# Side-chain chemistry at an antibody interface with a DUF7079 protein

A surface that mixes exposed hydrophobic groups with carboxylates makes two demands on an antibody: to cover the nonpolar atoms closely, and to replace the hydrogen bonds that polar atoms lose when water is displaced. The site studied here, formed by helices and loops of a DUF7079 family protein from Xanthomonadales, posed both problems to an antibody Fv. All structures were predicted, and every judgement of binding came from computed assessments of those models, not from measurement.

The target sequence, possibly a single domain of the protein, was: MDARARMDLWEAFSDFFLDTELDEITFQHAARVVRRSGATRDEAEGVLWNEVFPVLYWNPQSVAGEWAGRPREWLVAHIRPSEGPARKVGPAWIVQEVEGCWEKVLEHLGSHA

The starting Fv was: VH: QVQLTESGPGLVAPSQSLSITCTVSGFPLSRSAMHWVRQPPGKGLEWLVVINTLDGPFYNSALKSRLSISKDNSKSQVFLKMNSLQTDDTAMYYCARGYIMDYWGQGTTLTVSS VL: DIELTQSPATLSVTPGDSVSLSCRASQSSEGDPHWYQQKSHESPRLLIKYASQLASGIPSRFSGSGSGTDFTLSINSVETEDFGMYFCQQAGTNTITFGGGTKLEIK

Modelled complex:
């Protein structure tokens, strides 16, 4: 997976951590980016859990009234590639939420198979 | 601006139940994890419970048989119930927001006295 | 559950001194700890996230370091508004634990 594709995954997965209501458009978009990236399901899951999650799950962007998406430049400055199987390191109550997001992405990947 | 405000009964007799409310503003409760933390007079902080954005409760294991958490997103309120109160449940009770408790309410005092 | 031991329990200093507060975990945890300040009659305030990242609005005289089981909060040149309680906090898989606290007081 090339560097541009990895950054596209970072951006798509970062939407899971916004303080706005998530909808099926969010998960459809993430699934589309996974397909375009050429990443396997396991590789994309690794990007979510090993690269995006450790940086963003603490994200203070839950400030109300602010459209708080992180710009691509910020993601590139703070996220680092980390190869290997998905490592879900964090509090169970946060991990549960993000697992729910990933399961919805998988549903959209399976639906378009 | 983010605001959290706790309200509760103040004084309760032993063996009774506590019900306290955290009213929030300035952010969507539906997208925020919410915690309850207490502090006995002159002592440290004790985490009680979190309710996540899927309404999943995760309780302090030592207290979970006596605790219940719920929320009403439309009223921007989080509710804590604690049963079988004893005098050592006397504390300041705080609600706090987020994966990392970045905003705290001012707290509400509970005194459990016979 | 992971136990957090903070030391010293009390630290008496003169404004202008530089200090370090210790937080030791009973075992390695998932994620690095956070640090909170609590002044008299106030709610806790987040200072440091993930052992070393300053929270929004926190003066640069505060810093955090450490890894594994040993973590430190440092205050370079203590100011009069810094006196109060300091707590470390970490999350286990299903619980959140606070240390017992360090009181920073004027000498």
């Amino acid at each position: 997976m090339d560097a541009r594709a990895r950054m596209d995954l970072w951006e798509a997965f970062s939407d899971f951590f916004l303080d706005t209501e998530l909808d099926e458009i969010t998960f459809q978009h993430a699934a589309r980016v996974v397909r375009r990236s050429g990443a396997t399901r396991d590789e994309a899951e690794g990007v979510l859990w090993n690269e995006v999650f450790p940086v963003l799950y603490w994200n203070p962007q839950s400030v109300a009234g602010e459209w708080a998406g992180r710009p691509r430049e910020w993601l590139v400055a703070h996220i680092r590639p980390s190869e290997g199987p998905a490592r879900k390191v964090g509090p169970a109550w946060i991990v549960q939420e993000v697992e729910g997001c990933w399961e919805k992405v998988l549903e959209h990947l399976g639906s378009h198979a | 601006q983010v605001q959290l405000t706790e309200s509760g009964p103040g004084l309760v007799a032993p063996s009774q139940s506590l019900s306290i409310t955290c009213t929030v503003s300035g952010f969507p409760l539906s997208r925020s994890a919410m915690h309850w933390v207490r502090q006995p007079p002159g002592k440290g902080l004790e985490w009680l419970v979190v309710i996540n954005t899927l309404d999943g409760p995760f309780y302090n294991s030592a207290l979970k048989s006596r605790l219940s958490i719920s929320k009403d997103n439309s009223k921007s309120q989080v509710f804590l119930k604690m049963n079988s109160l004893q005098t050592d449940d006397t504390a300041m009770y705080y609600c706090a927001r987020g994966y990392i408790m970045d905003y705290w309410g001012q707290g509400t005092t509970l005194t459990v006295s016979s | 559950d992971i136990e957090l031991t903070q030391s010293p329990a009390t630290l008496s200093v003169t404004p202008g001194d530089s200090v370090s507060l210790s937080c030791r975990a009973s075992q390695s945890s998932e994620g690095d700890p956070h640090w909170y300040q609590q002044k008299s009659h106030e709610s806790p305030r987040l200072l440091i996230k993930y052992a070393s990242q300053l929270a929004s609005g926190i003066p640069s005289r505060f810093s955090g370091s450490g890894s594994g089981t040993d973590f430190t909060l440092s205050i370079n040149s203590v100011e009069t508004e810094d006196f109060g309680m300091y707590f470390c906090q970490q999350a286990g898989t299903n619980t959140i634990t606070f240390g017992g606290g360090t009181k920073l007081e004027i000498k």

Numbering is sequential along each chain and follows no antibody scheme. In the starting model, heavy-chain A33, H35, V50, F58 and Y99 surrounded target W93, while heavy-chain N52, T53 and Y99 hydrogen-bonded to target Q96 or E97. Heavy-chain S30 and R31 engaged the target loop around T20. A script chose the mutations, and each variant was built on and compared with the best design so far, termed the template.

## 1. Heavy-chain F58Y

Heavy-chain F58Y was predicted to weaken binding and was not kept. The CDR-H2 phenylalanine had rested against target A92, W93 and Q96, whereas the variant could not be placed with confidence. The added hydroxyl may have been hard to accommodate at this largely nonpolar contact.

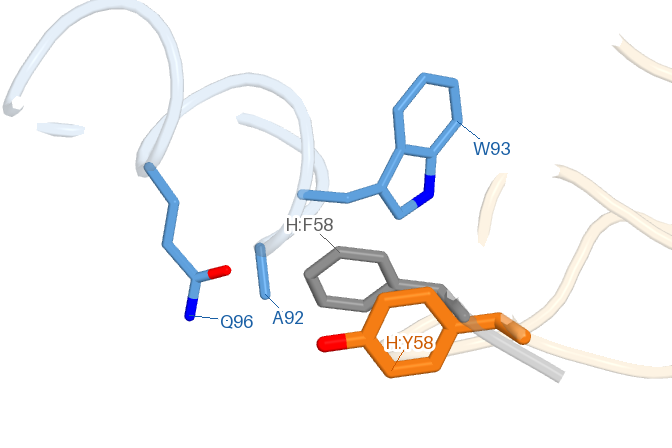
Heavy-chain F58Y beside target A92, W93 and Q96, with the old side chain gray, the new one orange and target residues blue. Throughout, dashed lines are the polar contacts of just the one model drawn; the text counts only contacts that most of the models share.

## 2. Heavy-chain T53K

Heavy-chain T53K gave a better predicted binder, which became the template. This CDR-H2 position kept its backbone hydrogen bond and packing with target E97, but exchanged the threonine's side-chain bond to E97 for one to the target F16 backbone. The pose shifted, and heavy-chain R97 gained a salt bridge to target D19, although heavy-chain D102 approached the like-charged target E66. A long, cationic side chain plausibly suited this acidic region, but the benefit may have come through the repositioning.

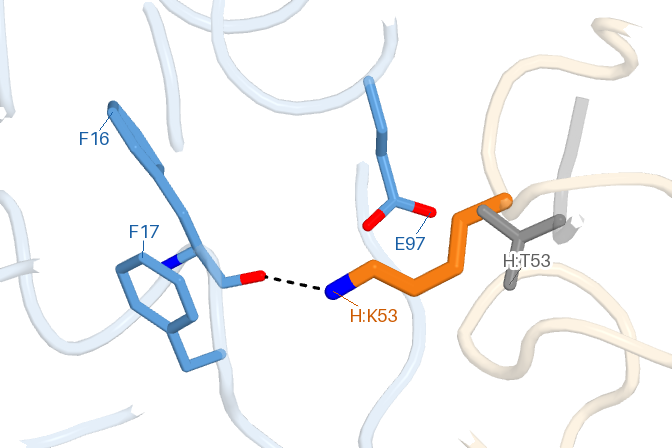
Heavy-chain T53K with target F16, F17 and E97.

## 3. Heavy-chain F58Y

On the new template, heavy-chain F58Y lowered predicted affinity and was discarded. Phenylalanine still lay against target A92, W93 and Q96, and tyrosine again left the binding mode uncertain. The preference therefore held in both backgrounds.

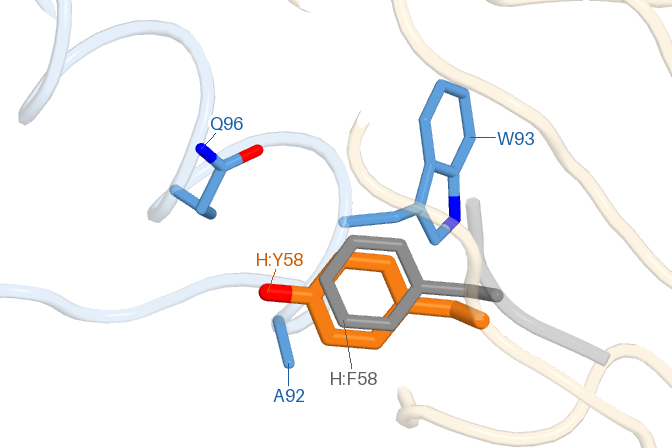
Heavy-chain F58Y with target A92, W93 and Q96.

## 4. Heavy-chain R31N, V50A and R97Y; light-chain Q53N

Heavy-chain R31N, V50A and R97Y with light-chain Q53N were strongly disfavored by the calculation, so the template stood. Heavy-chain R31 had lain along target D19 to L22, V50 had touched target W93, and R97 had formed salt bridges with target D19 and E66. Light-chain Q53 had met target P60 and Q61. No reliable complex emerged. Losing two positive charges near carboxylates and trimming a nonpolar contact could each have contributed.

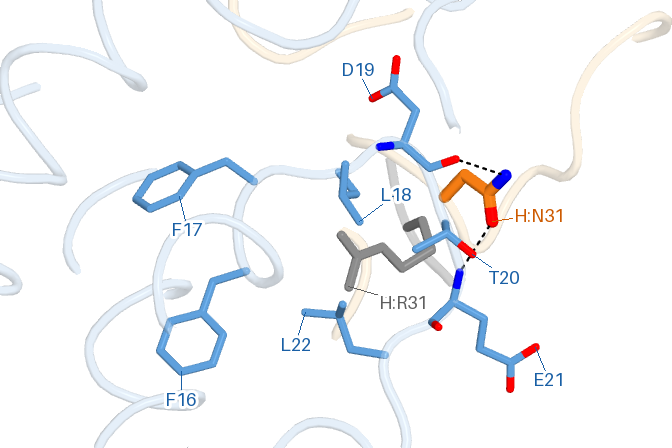
Heavy-chain R31N beside the target segment from F16 to L22.

## 5. Heavy-chain G56N, R97H, G98M and Y99V

Combining heavy-chain G56N, R97H, G98M and Y99V produced a poorer predicted binder, which was set aside. In a shifted pose, heavy-chain N56 hydrogen-bonded to target Q96 and M98 reached target D19, but H97 lacked the arginine's salt bridges. Heavy-chain Y99 had contacted target F17, Y57, W93 and I94 and hydrogen-bonded to E97; valine retained only I94. The CDR-H3 losses apparently outweighed the gains, though no single mutation could be blamed.

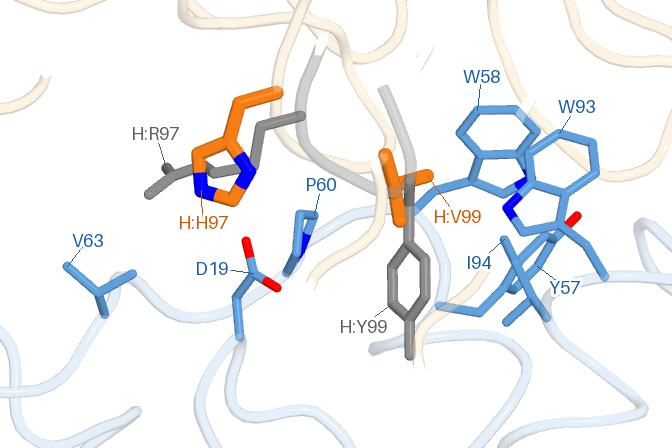
Heavy-chain Y99V and R97H with target D19, Y57, W58, P60, V63, W93 and I94.

## 6. Heavy-chain A33Q and Y99N; light-chain E30F

Heavy-chain A33Q and Y99N with light-chain E30F were predicted to strengthen binding, and all were carried forward. Heavy-chain N99 kept only the contact with target I94, but Q33 in CDR-H1 now hydrogen-bonded to target E97, where alanine had touched target W93. Glutamine may thus have replaced the tyrosine as a partner for the carboxylate.

In CDR-L1, light-chain E30 had met target W58 and V89, whereas phenylalanine covered target V89, G90 and P91, a nonpolar stretch well matched to a ring. The pose moved, light-chain T93 gained a backbone hydrogen bond to target A92, and heavy-chain K53 lost its bond to target F16. The individual contributions were not separated.

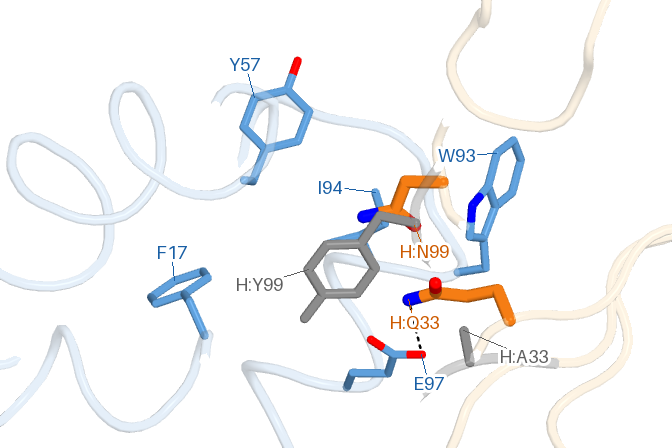
Heavy-chain Y99N and A33Q with target F17, Y57, W93, I94 and E97.

## 7. Heavy-chain P28R, R31N and N52R; light-chain G92I

With heavy-chain P28R, R31N and N52R and light-chain G92I, predicted affinity was far lower, and the template was retained. The variant had no dependable pose. Heavy-chain P28 and light-chain G92 had made little or no contact, and heavy-chain R31 had touched target T20 and E21. Heavy-chain N52, however, had hydrogen-bonded to target Q96 and the W93 backbone. Arginine may have been too long to reproduce that geometry, although the other mutations remained possible causes.

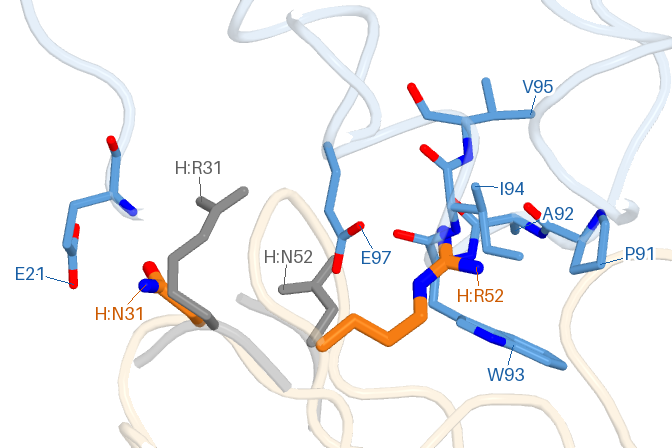
Heavy-chain N52R and R31N, with the variant laid onto the template's pose, and target E21, P91 to V95, and E97.

## 8. Heavy-chain L54I; light-chain A91V, T93D and I96V

The calculation favored heavy-chain L54I together with light-chain A91V, T93D and I96V, making this variant the template. In CDR-L3, light-chain A91 had only grazed target P91, whereas valine packed against both P91 and W93. The other mutations preserved contacts: heavy-chain I54 with target Q96 and E97, light-chain D93 with the target A92 backbone, and light-chain V96 with target W93. The pose adjusted, and heavy-chain N99 gained a hydrogen bond to target W93. A closer fit around the tryptophan was a plausible explanation for the group's effect.

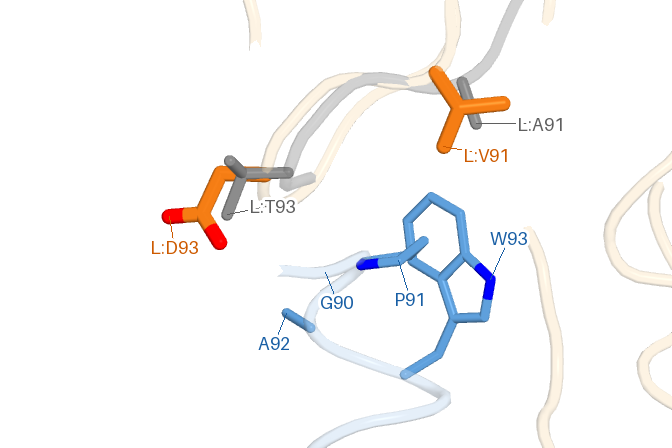
Light-chain T93D and A91V with target G90, P91, A92 and W93.

## 9. Heavy-chain K53T

The reversion heavy-chain K53T left predicted affinity essentially unchanged and was not adopted. Threonine kept the backbone bond to target E97 and restored a side-chain bond to it, while heavy-chain S30 bonded to target E21. Lysine's earlier advantage seemed to depend on context, consistent with the loss of its bond to target F16 in variant 6.

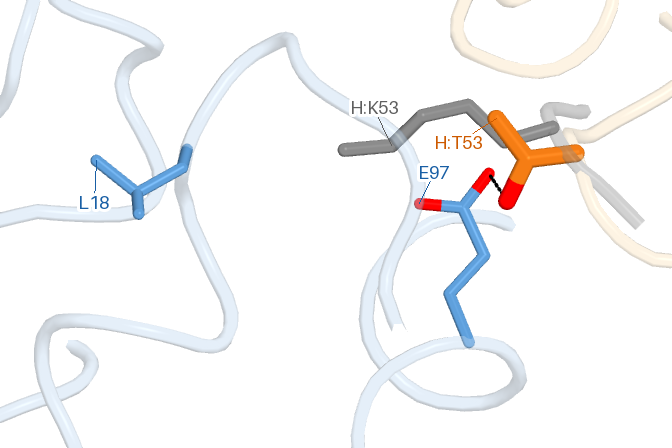
Heavy-chain K53T with target L18 and E97.

## 10. Heavy-chain R31E

Heavy-chain R31E made little difference to predicted binding, and arginine was retained. Glutamate still touched target D19 and T20, but lost the hydrogen bonds to their backbone and to target Q61, along with the E21 contact. The contacts did not explain why a charge reversal beside an acidic loop was tolerated.

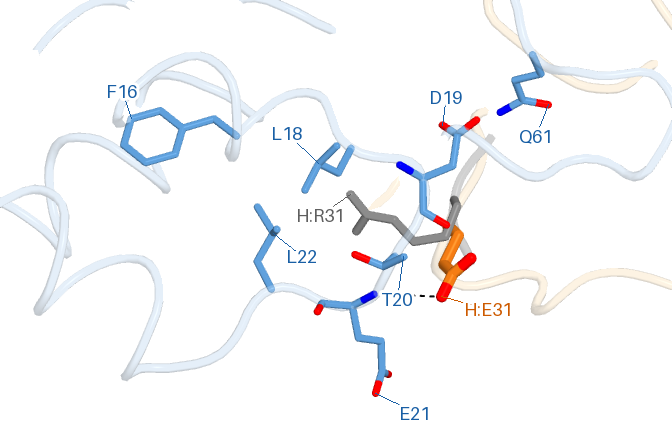
Heavy-chain R31E with target F16, L18 to L22, and Q61.

## 11. Heavy-chain V50N and R97Y; light-chain G31P

Heavy-chain V50N and R97Y with light-chain G31P yielded a much poorer predicted binder and were dropped. Heavy-chain N50 still touched target W93, but placed a polar amide where a nonpolar group had been. Heavy-chain Y97 met target V63, whereas arginine had met Q61. Light-chain P31 only brushed target Y57 and P91, and neighboring light-chain F30 lost target G90 and P91. Proline may have constrained CDR-L1, adding to any cost of burying the amide.

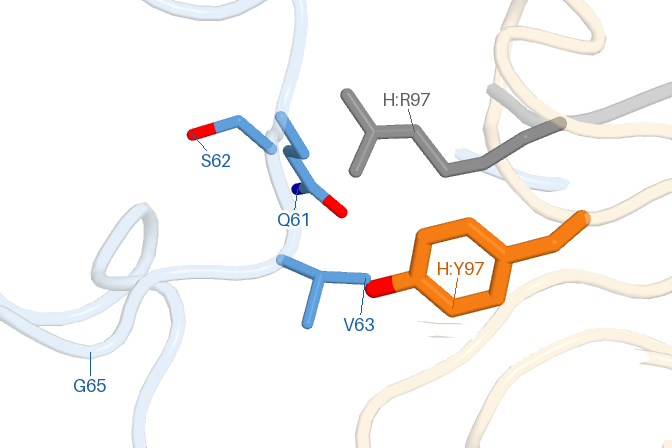
Heavy-chain R97Y with target Q61, S62, V63 and G65.

## 12. Heavy-chain S32Y, K53T and F58Y; light-chain V91I

Heavy-chain S32Y, K53T and F58Y plus light-chain V91I were predicted to weaken binding greatly, leaving the template in place. Heavy-chain S32 had hydrogen-bonded to target Q61, while its bulky replacement scarcely reached target D19. Heavy-chain T53 bonded to target E97 as before, and light-chain I91 kept the valine's contacts. Heavy-chain Y58 retained target A92 and W93 and hydrogen-bonded to Q96, but that bond did not rescue the combination. The lost serine bond and the previously disfavored F58Y were both plausible causes.

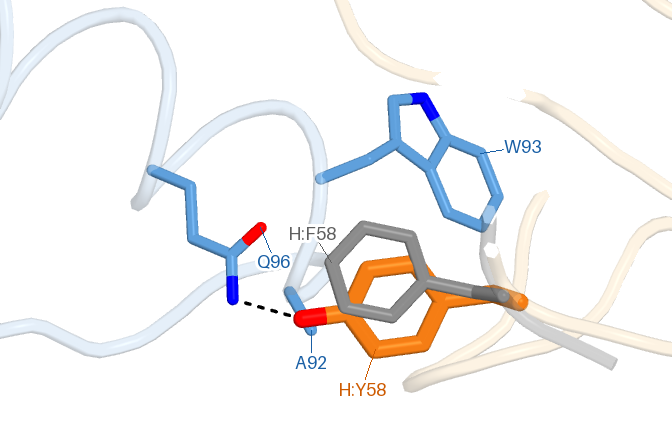
Heavy-chain F58Y with target A92, W93 and Q96.

## 13. Heavy-chain Q33E, K53T and F58Y

Predicted affinity fell sharply with heavy-chain Q33E, K53T and F58Y, and none was kept. The complex could not be modelled confidently. Heavy-chain Q33 had hydrogen-bonded to target E97; glutamate would remove that donor and bring two negative charges together, just as the nearby lysine was lost. The presence of F58Y prevented assigning the decline to repulsion alone.

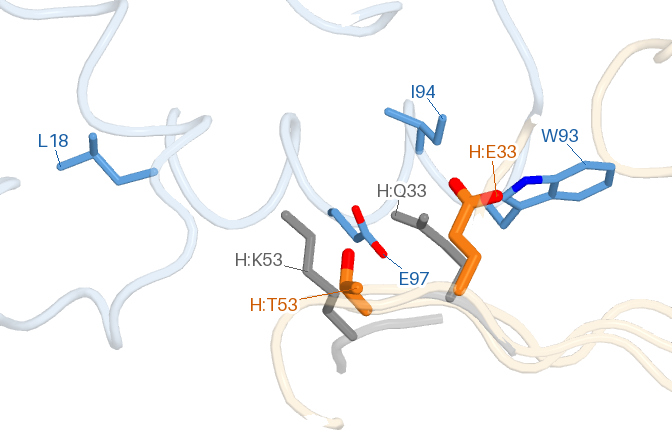
Heavy-chain K53T and Q33E, with the variant laid onto the template's pose, and target L18, W93, I94 and E97.

## 14. Light-chain Y50L

Light-chain Y50L raised predicted affinity and was incorporated into the template. The CDR-L2 tyrosine had packed against target W58 and hydrogen-bonded to its backbone. Leucine kept only the packing, but heavy-chain I100 now reached W58 too. The smaller side chain may have allowed closer nonpolar contact, worth more than the lost bond.

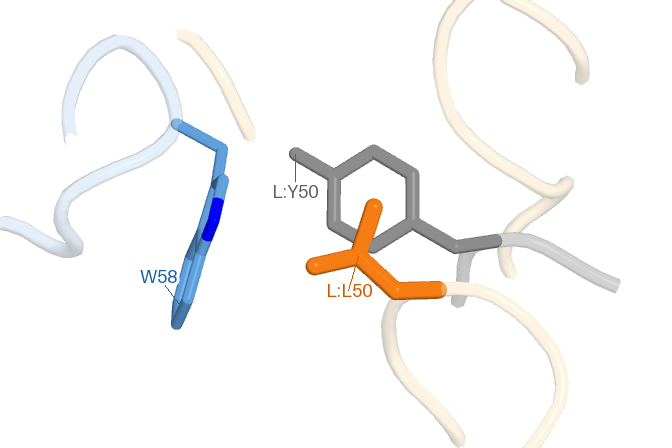
Light-chain Y50L with target W58.

## 15. Light-chain N94D

The calculation was largely indifferent to light-chain N94D, so asparagine stayed. Both side chains made only glancing contact with target A92 and W93, although heavy-chain R97 lost its contact with target Q61. This CDR-L3 position was probably peripheral enough to tolerate a charge.

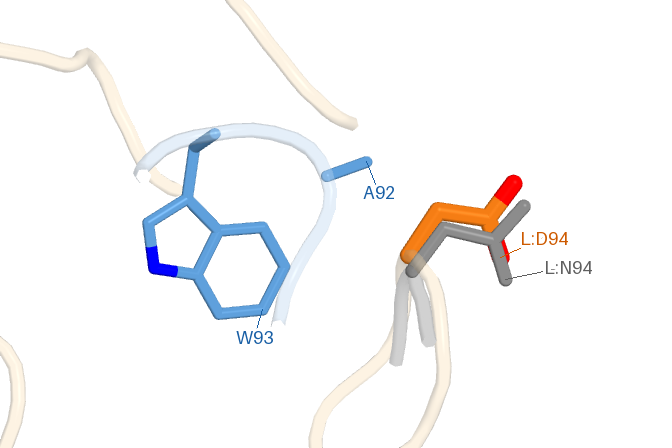
Light-chain N94D with target A92 and W93.

## 16. Heavy-chain V50N, I54Y and G56Y; light-chain V91M

Heavy-chain V50N, I54Y and G56Y with light-chain V91M were heavily disfavored by the calculation and were not retained. Heavy-chain Y54 kept target E97 but lost Q96, against which heavy-chain Y56 now packed. Heavy-chain N50 and light-chain M91 maintained the earlier contacts, and heavy-chain H35 regained target W93. These contacts offered no clear explanation, though a polar group beside the tryptophan and added bulk were possible costs.

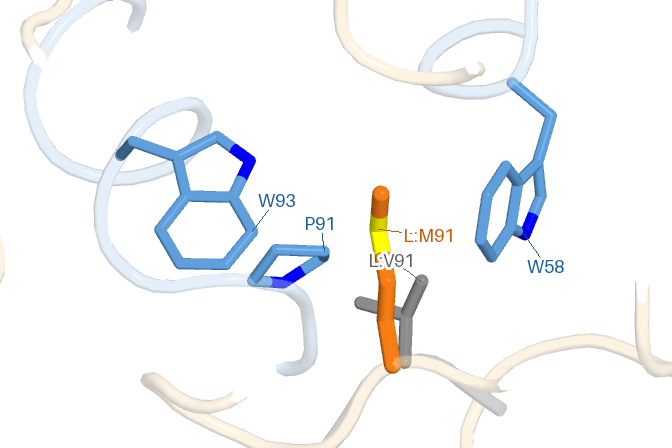
Light-chain V91M with target W58, P91 and W93.

## The resulting design and the requirements of the site

Variant 14 was the best design overall, a far better predicted binder than the starting Fv, with a confidently modelled interface. It carried heavy-chain A33Q, T53K, L54I and Y99N and light-chain E30F, Y50L, A91V, T93D and I96V.

Its sequence was: VH: QVQLTESGPGLVAPSQSLSITCTVSGFPLSRSQMHWVRQPPGKGLEWLVVINKIDGPFYNSALKSRLSISKDNSKSQVFLKMNSLQTDDTAMYYCARGNIMDYWGQGTTLTVSS VL: DIELTQSPATLSVTPGDSVSLSCRASQSSFGDPHWYQQKSHESPRLLIKLASQLASGIPSRFSGSGSGTDFTLSINSVETEDFGMYFCQQVGDNTVTFGGGTKLEIK

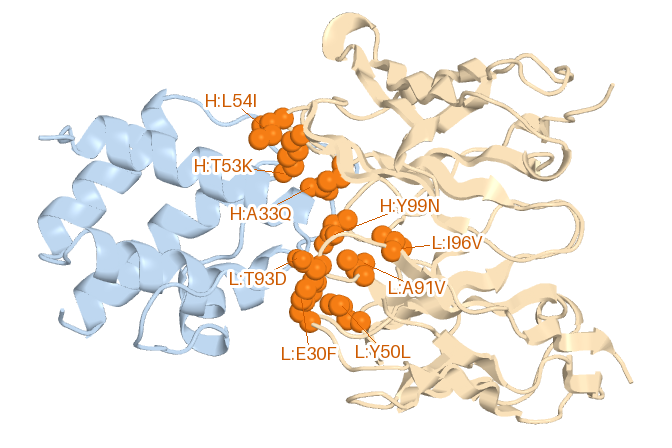
The final complex, with the target pale blue, the binder pale orange and side chains that differ from the start as orange spheres.

The predictions favored a mainly nonpolar enclosure for target W93, supplied by heavy-chain W47, V50 and F58 and light-chain V91 and V96. They also favored leucine at light-chain 50 against target W58, and a design with light-chain F30 over target V89 to P91. For the helical target residues Q96 and E97, the preferred designs offered neutral amide donors at heavy-chain 33 and 52 and a backbone bond from heavy-chain 53. Heavy-chain S32 bonded to target Q61, while heavy-chain 31 and 53 and light-chain 94 tolerated the charge changes tested singly in later templates.

The clearest substitution to avoid was tyrosine at heavy-chain 58. Replacing heavy-chain V50 or R97, placing an acid at heavy-chain 33, and enlarging heavy-chain 32, heavy-chain 52 or light-chain 91 beyond the final residues were disfavored only in combinations, making them less certain cautions. Overall, the predictions favored close nonpolar packing around the target's W58 and W93, with well-placed hydrogen-bond donors for its E97.